# Designing a minibinder against a PqqD family protein

The target, a PqqD family protein from Lachnospiraceae, offers a chemically mixed site. Hydrophobic helix surfaces adjoin an exposed strand edge and a proline-rich loop, with charged side chains scattered among them. An 84-residue minibinder must cover the nonpolar patches without stranding polar groups. All structures and binding effects described here are computed by a prediction model, not measured in a laboratory.

Target sequence: MKRYQLRYAAGTYWLSDTNPEGSVIPRPLELNETATEIWKMLEDGKKTEEIAEIFSEGNEGQKKEIQHDIEQFIDQLRQNNIDI

Starting binder: PNISVKEKKPPGIETEEEVDRYIESKAELIGLSDEELLELYESLLEELEKVGPNSEEAKQLAAEIITVLIILERRIRARAAANQ

In silico complex, binder last:
Amino acid sequence: MKRYQLRYAAGTYWLSDTNPEGSVIPRPLELNETATEIWKMLEDGKKTEEIAEIFSEGNEGQKKEIQHDIEQFIDQLRQNNIDI
Amino acid sequence: PNISVKEKKPPGIETEEEVDRYIESKAELIGLSDEELLELYESLLEELEKVGPNSEEAKQLAAEIITVLIILERRIRARAAANQ
């Protein structure tokens, strides 16, 4: 059973902790479409460098910037008790 | 890419002070135990999966789910603070 569920409802994407054994239920996080795509890749096991490569389409300068943005996104998720 | 993540708030609510007032208006939910809120949360999620994601029912379910989760989050934080 997946602990974190990504749902589309009421015009937005939500990420929520659905672990019934968890002692903490964080407030759902609203993700835009890009964040949703990145979340799905992270959940699939992709590394941040790999995800940045996909988004950069071979532009090495953009790859580094995108990888930094993804790392910041992961930090935000962790600050909200998402264990990724 | 524009990566956006933020805490989900009830519709039309922008600040935590507005969230406080919204939650206080939900006396029936505030009166439920943690166990009752968790059961309600699971029931609301099941109902949300059955309806169209852009329907009025989905909007109403989403608002109630968010409210329940905020109440639980606050209770968990209050207990953690009391143990410090």

Every edit is made in the binder and judged against the running best, initially the starting design.

## Round 1

Pro1 to Asn and Lys8 to Ile bring a predicted gain and are carried forward. Asn1 largely lets go of the target's Phe55 and Ile66. Ile8 gives up lysine's hydrogen bond to target Thr12 and salt bridge to Glu30, but keeps the packing on Trp14 and Pro28 and adds contact with Arg27. A branched hydrocarbon plausibly suits these ring surfaces, though neither edit is tested alone.

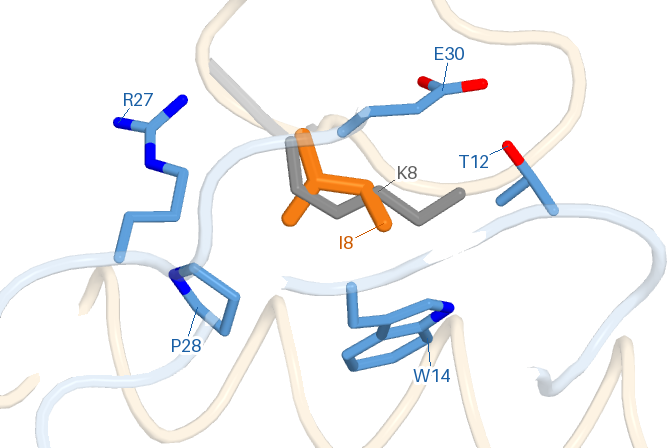
Lys8 to Ile beside target Thr12, Trp14, Arg27, Pro28 and Glu30, with the old side chain gray, the new one orange and target residues blue. Dashes in these pictures mark polar contacts in a single prediction; the discussion ignores those that don't recur across predictions.

## Round 2

With Ile13 to Met and Ile76 to Val, the design ranks higher and becomes the running best. Position 13 has no lasting target contact, and the smaller Val76 rests on target Val24 as isoleucine does. The contacts leave the gain unexplained.

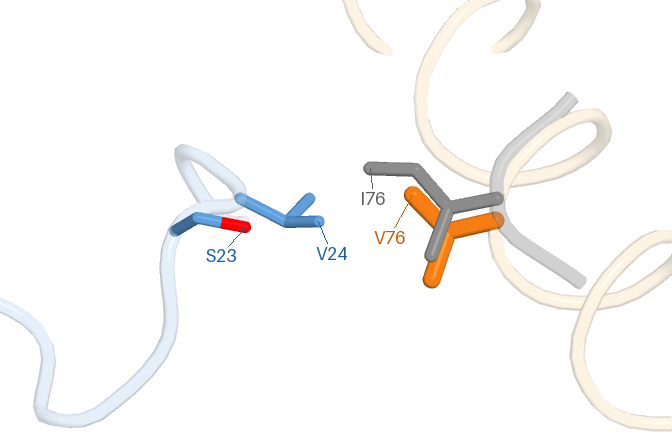
Ile76 to Val near target Ser23 and Val24.

## Round 3

For Glu64 to Asp and Leu69 to Gln, the predicted effect is negative, so both are dropped. Position 64 stays off the interface. Leu69 packs against the target's Ile25 and Pro28, whereas Gln69 here only grazes Ile25 and Pro26. The loss could reflect that looser fit, or aspartate's weaker preference for helices.

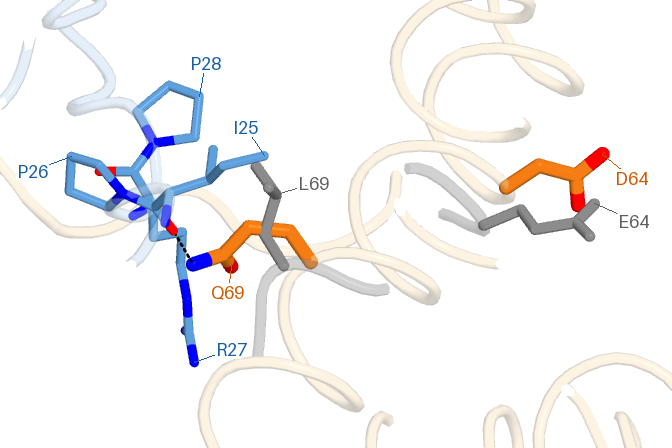
Leu69 to Gln and Glu64 to Asp, with target Ile25, Pro26, Arg27 and Pro28.

## Round 4

Val5 to Tyr and Leu69 to Ile produce a large predicted loss and are discarded. Val5, on the binder's strand, nestles among target Leu29, Leu31, Phe73 and Gln76. Tyrosine loses both leucines, suggesting that its ring is too bulky to settle there. Ile69 keeps leucine's partners and adds target Arg27.

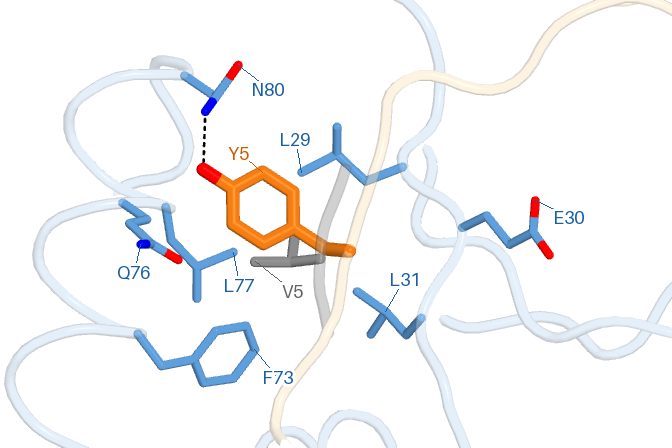
Val5 to Tyr among target Leu29, Leu31, Phe73 and Gln76.

## Round 5

Ile8 to Glu, Pro53 to Asp and Asn54 to Thr rank far lower, leaving the running best unchanged. Glu8 puts a negative charge beside the target's Glu30, where repulsion is likely. Asp53 loses backbone hydrogen bonds to target Ala10 and Gly11, and Thr54 loses the hydrogen bond to Tyr8. Any of these could contribute.

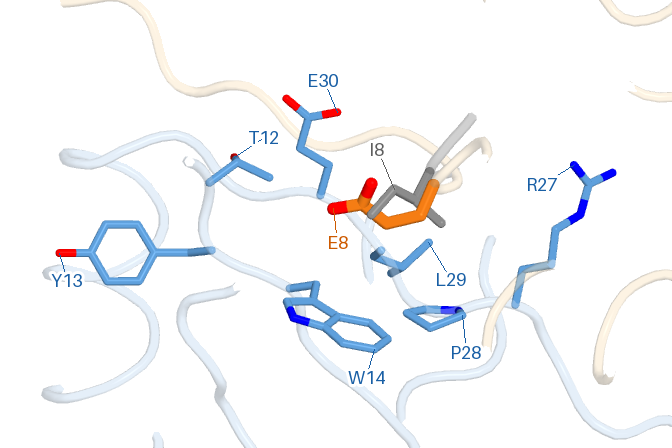
Ile8 to Glu beside target Trp14, Pro28 and Glu30.

## Round 6

Ile3 to Tyr, Ile8 to Leu and Pro53 to Gln give a predicted loss and are set aside. Ile3 fits among the target's Ala35, Ile38, Asp69, Ile70 and Phe73. Tyr3 misses both isoleucines, so it probably sits less deeply. Leu8 keeps most of isoleucine's contacts, while Gln53 loses the backbone bond to target Gly11.

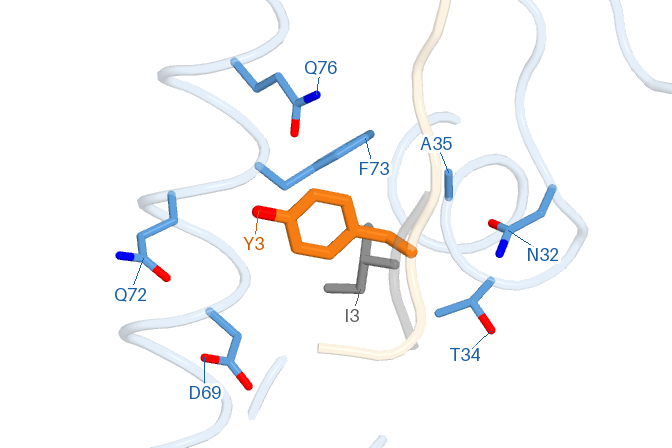
Ile3 to Tyr near target Ala35, Asp69 and Phe73.

## Round 7

Val5 to Leu, Glu49 to Tyr and Glu73 to Val are predicted to be highly damaging and are not kept. The model cannot place this binder reliably, so its contacts are unknown. The edits remove the acids paired with target Arg7 and Arg27 and enlarge a closely packed valine; their effects cannot be separated.

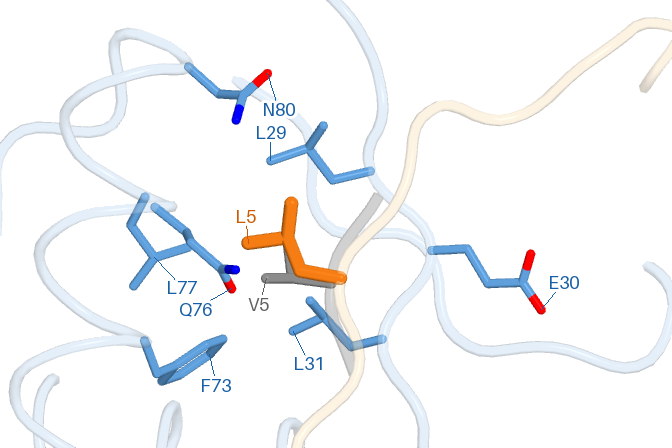
Val5 to Leu among target Leu29, Leu31, Phe73 and Gln76.

## Round 8

A large predicted loss follows Ile66 to Val and Glu73 to Pro, and neither is retained. Again the docking is uncertain. In the running best, Ile66 touches target Trp14 and Glu73 pairs with Arg27. Proline lacks both the charge and a backbone NH, so it may also disrupt the binder's fourth helix.

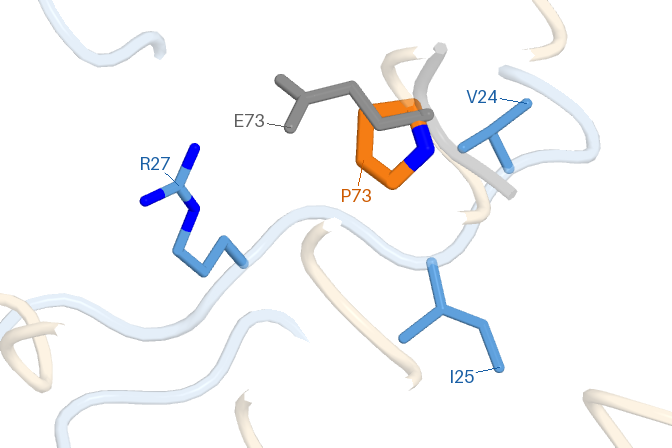
Glu73 to Pro, overlaid on the earlier design's pose, near target Val24, Ile25 and Arg27.

## Round 9

The design with Lys6 to Arg and Ile70 to Trp ranks lower and is dropped. Arg6 keeps the backbone bond to target Glu30 and adds a salt bridge, while Trp70 reaches Pro28 as well as Arg27. However, binder Val5 loses target Leu31 and binder Tyr41 loses Ile25. The larger side chains may shift the fit elsewhere.

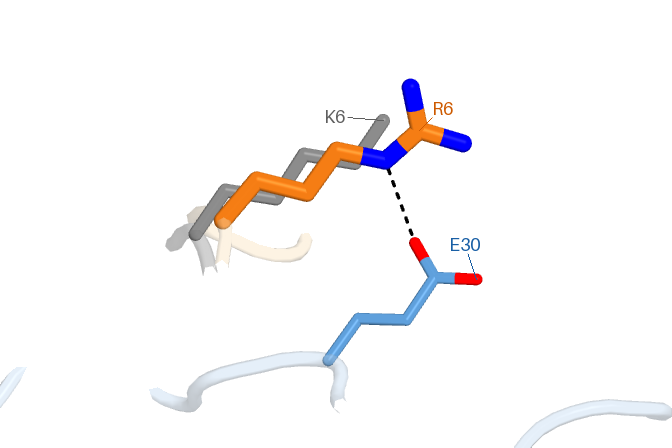
Lys6 to Arg beside target Glu30.

## Round 10

Ile23 to Val and Leu29 to Phe are predicted to be advantageous, and both join the running best. Neither position steadily touches the target, and binder Ile8 even loses its hydrogen bond to target Arg27. Better packing within the binder is possible, but the contacts offer no explanation.

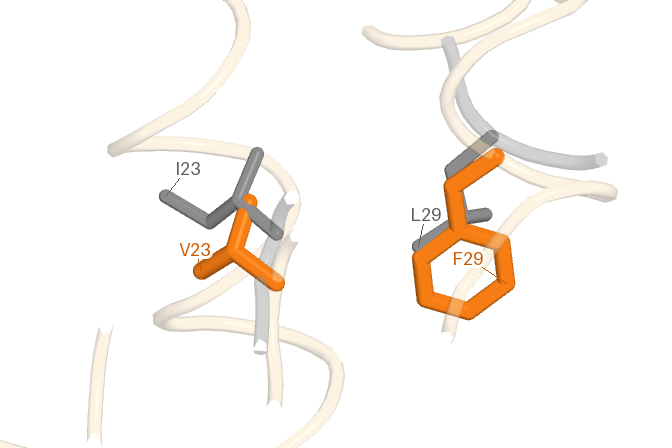
Ile23 to Val and Leu29 to Phe, with no target residue close enough to draw.

## Round 11

For Lys9 to Thr, Ile30 to Thr and Leu69 to Gln, the predicted effect is positive, and all three carry forward. Thr9 only brushes target Arg27, and Thr30 is off the interface. Gln69 keeps leucine's packing on target Ile25 and Arg27, adds Pro26, and hydrogen-bonds to Arg27 and the Ile25 backbone. Binder Glu42 also gains a salt bridge to target Arg7.

Glutamine's amide can satisfy polar groups in this loop that leucine cannot. Yet the same edit forms no such bonds in round 3, so its value seems to depend on the surrounding sequence.

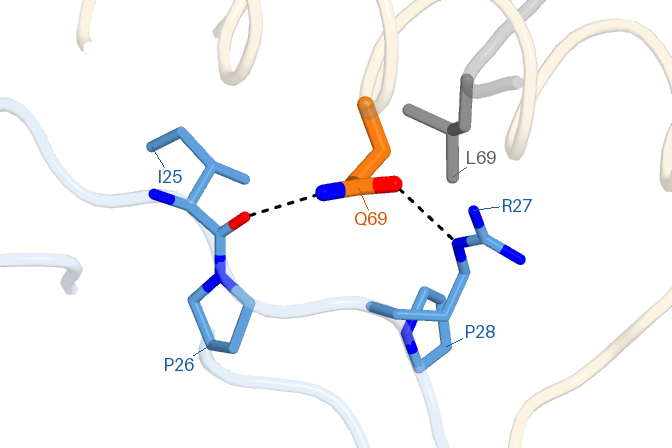
Leu69 to Gln against target Ile25, Pro26, Arg27 and Pro28.

## Round 12

Leu32 to Lys and Gly52 to Asp rank far lower and are discarded. Neither loop position holds a target contact before or after, but binder Val5 loses target Leu31 and binder Glu42 loses Arg7. The cause may be indirect, since replacing a hydrophobic residue or a flexible glycine can reshape a loop.

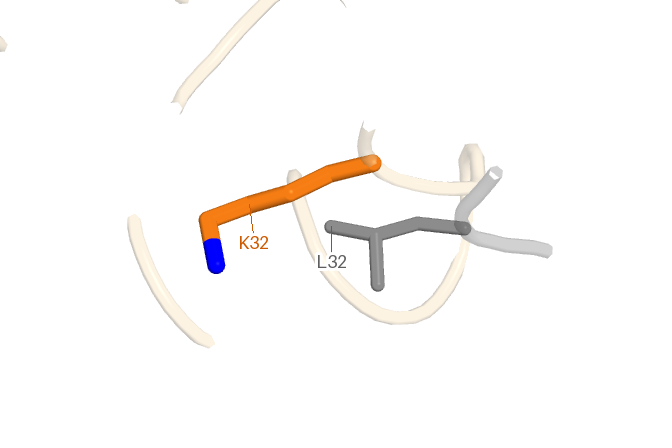
Leu32 to Lys, with no target residue near enough to show.

## Round 13

Ser4 to Gly, Leu45 to Glu and Leu48 to Phe incur a large predicted loss and go no further. Gly4 keeps the backbone bonds to target Asn32 but loses the packing. Glu45 forms a salt bridge with target Arg7 while abandoning Trp14, and Phe48 trades Ala10 for Arg7. The new charge pair may be a poor exchange for nonpolar cover.

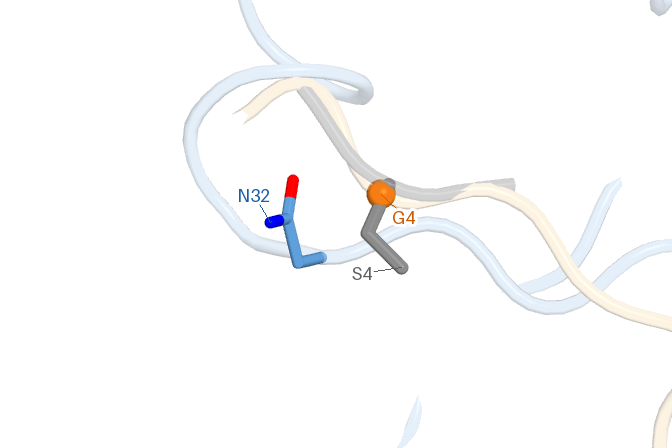
Ser4 to Gly beside target Asn32.

## Round 14

The predicted effect of Ile3 to Ser, Ile8 to Met and Ile66 to Gln is strongly negative, so the running best stands. No dependable binding arrangement emerges. All three isoleucines pack against the target, and making two of them polar probably weakens the hydrophobic anchoring.

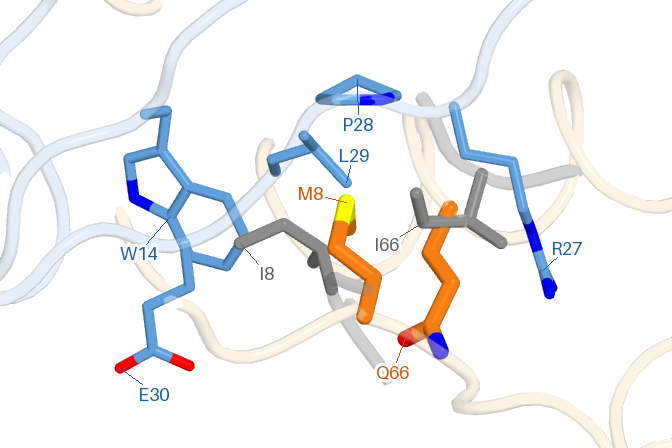
Ile8 to Met and Ile66 to Gln near target Trp14, Arg27, Pro28 and Glu30.

## Round 15

Glu49 to Asp and Glu73 to Tyr are predicted to be very damaging and are dropped. The shorter Asp49 keeps the salt bridge to target Arg7 but no longer packs against it. Glu73 by now only skims target Ile25, whereas Tyr73 covers Val24, Ile25 and Pro26. Binder Leu72 meanwhile loses Ile25, so the ring may displace existing packing.

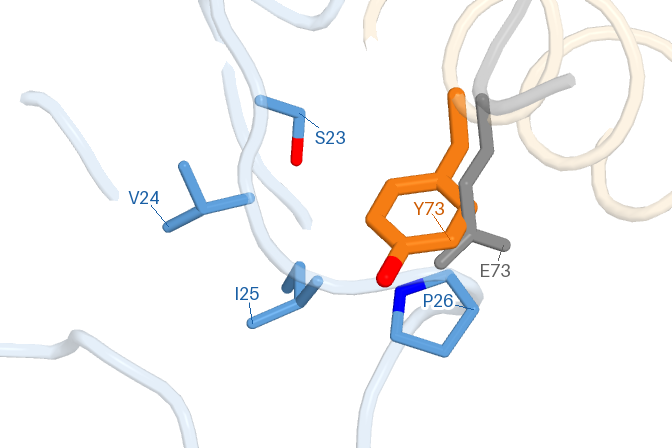
Glu73 to Tyr against target Val24, Ile25 and Pro26.

## Round 16

With Asn1 to Met, Tyr41 to Asp and Ile66 to Gln, the design ranks far lower and is set aside. Its position on the target is unresolved. Asn1 and Tyr41 make only glancing contacts, while Ile66 packs on target Arg27 and Pro28. Gln66 also appears in round 14, making it a suspect, though it is never isolated.

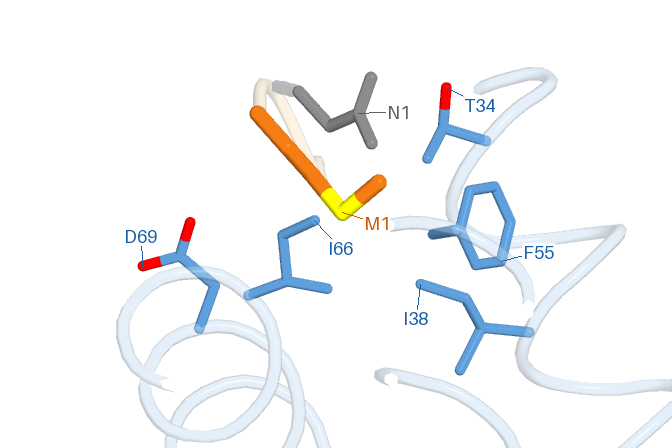
Asn1 to Met near target Thr34, Phe55, Ile66 and Asp69.

## Round 17

Glu7 to Asp and Gln69 to Tyr lead to a large predicted loss and are not adopted. Asp7 still touches target Arg27. Tyr69 extends the packing to Pro28 but forfeits the hydrogen bonds to Ile25 and Arg27, suggesting that extra surface does not replace matched polar groups here.

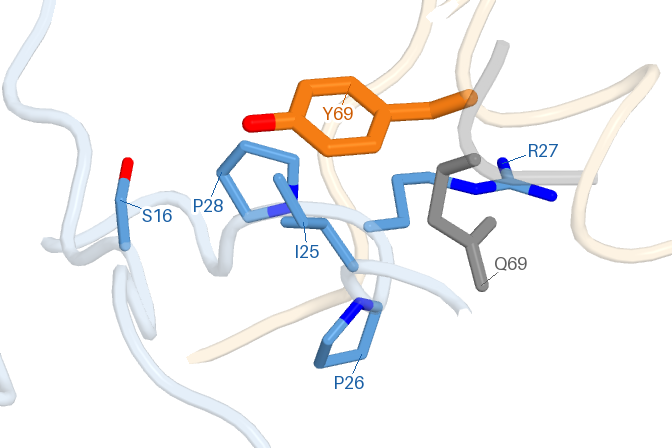
Gln69 to Tyr against target Ile25, Pro26, Arg27 and Pro28.

## What the target wants

The best design comes from round 11 and combines the edits of rounds 1, 2, 10 and 11. It ranks far higher than the start, with a confidently predicted interface.

Final binder: NNISVKEITPPGMETEEEVDRYVESKAEFTGLSDEELLELYESLLEELEKVGPNSEEAKQLAAEIITVQIILERRVRARAAANQ

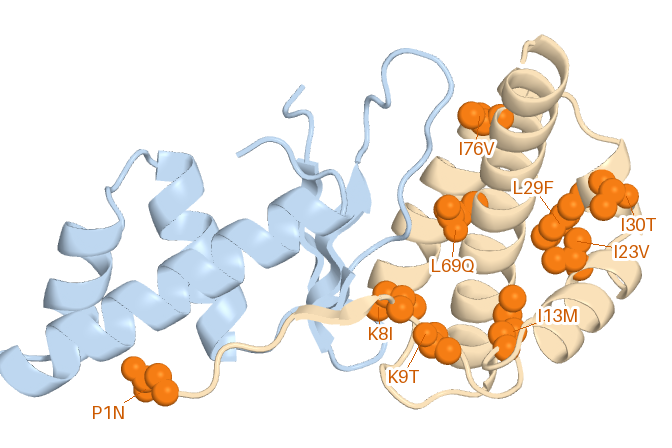
The final complex, with the target pale blue, the binder pale orange and side chains that differ from the start as orange spheres.

The predictions favor a binder strand whose Ser4, Lys6 and Ile8 region pairs with the backbone of target Asn32, Glu30 and Pro28. Compact, branched hydrophobic side chains anchor it: Ile3 and Val5 on either side of target Phe73, and Ile8 against Trp14.

On the binder's helices, they favor nonpolar Leu45, Leu48, Ala62 and Ile65 around target Trp14, with Ile66, Leu72 and Val76 along the loop from Val24 to Pro28. Polar groups suit places with a partner: Glu42 and Glu49 at target Arg7, and Gln69 where it can reach Arg27 and the Ile25 backbone.

The predictions disfavor aromatic rings at binder positions 3, 5, 69 and 73, an acid at 8, polar replacements for hydrophobic anchors, and proline within the fourth helix. Since edits always come in groups, these preferences are inferences. Positions away from the interface also affect the ranking, and an added salt bridge or broader contact does not guarantee a predicted gain.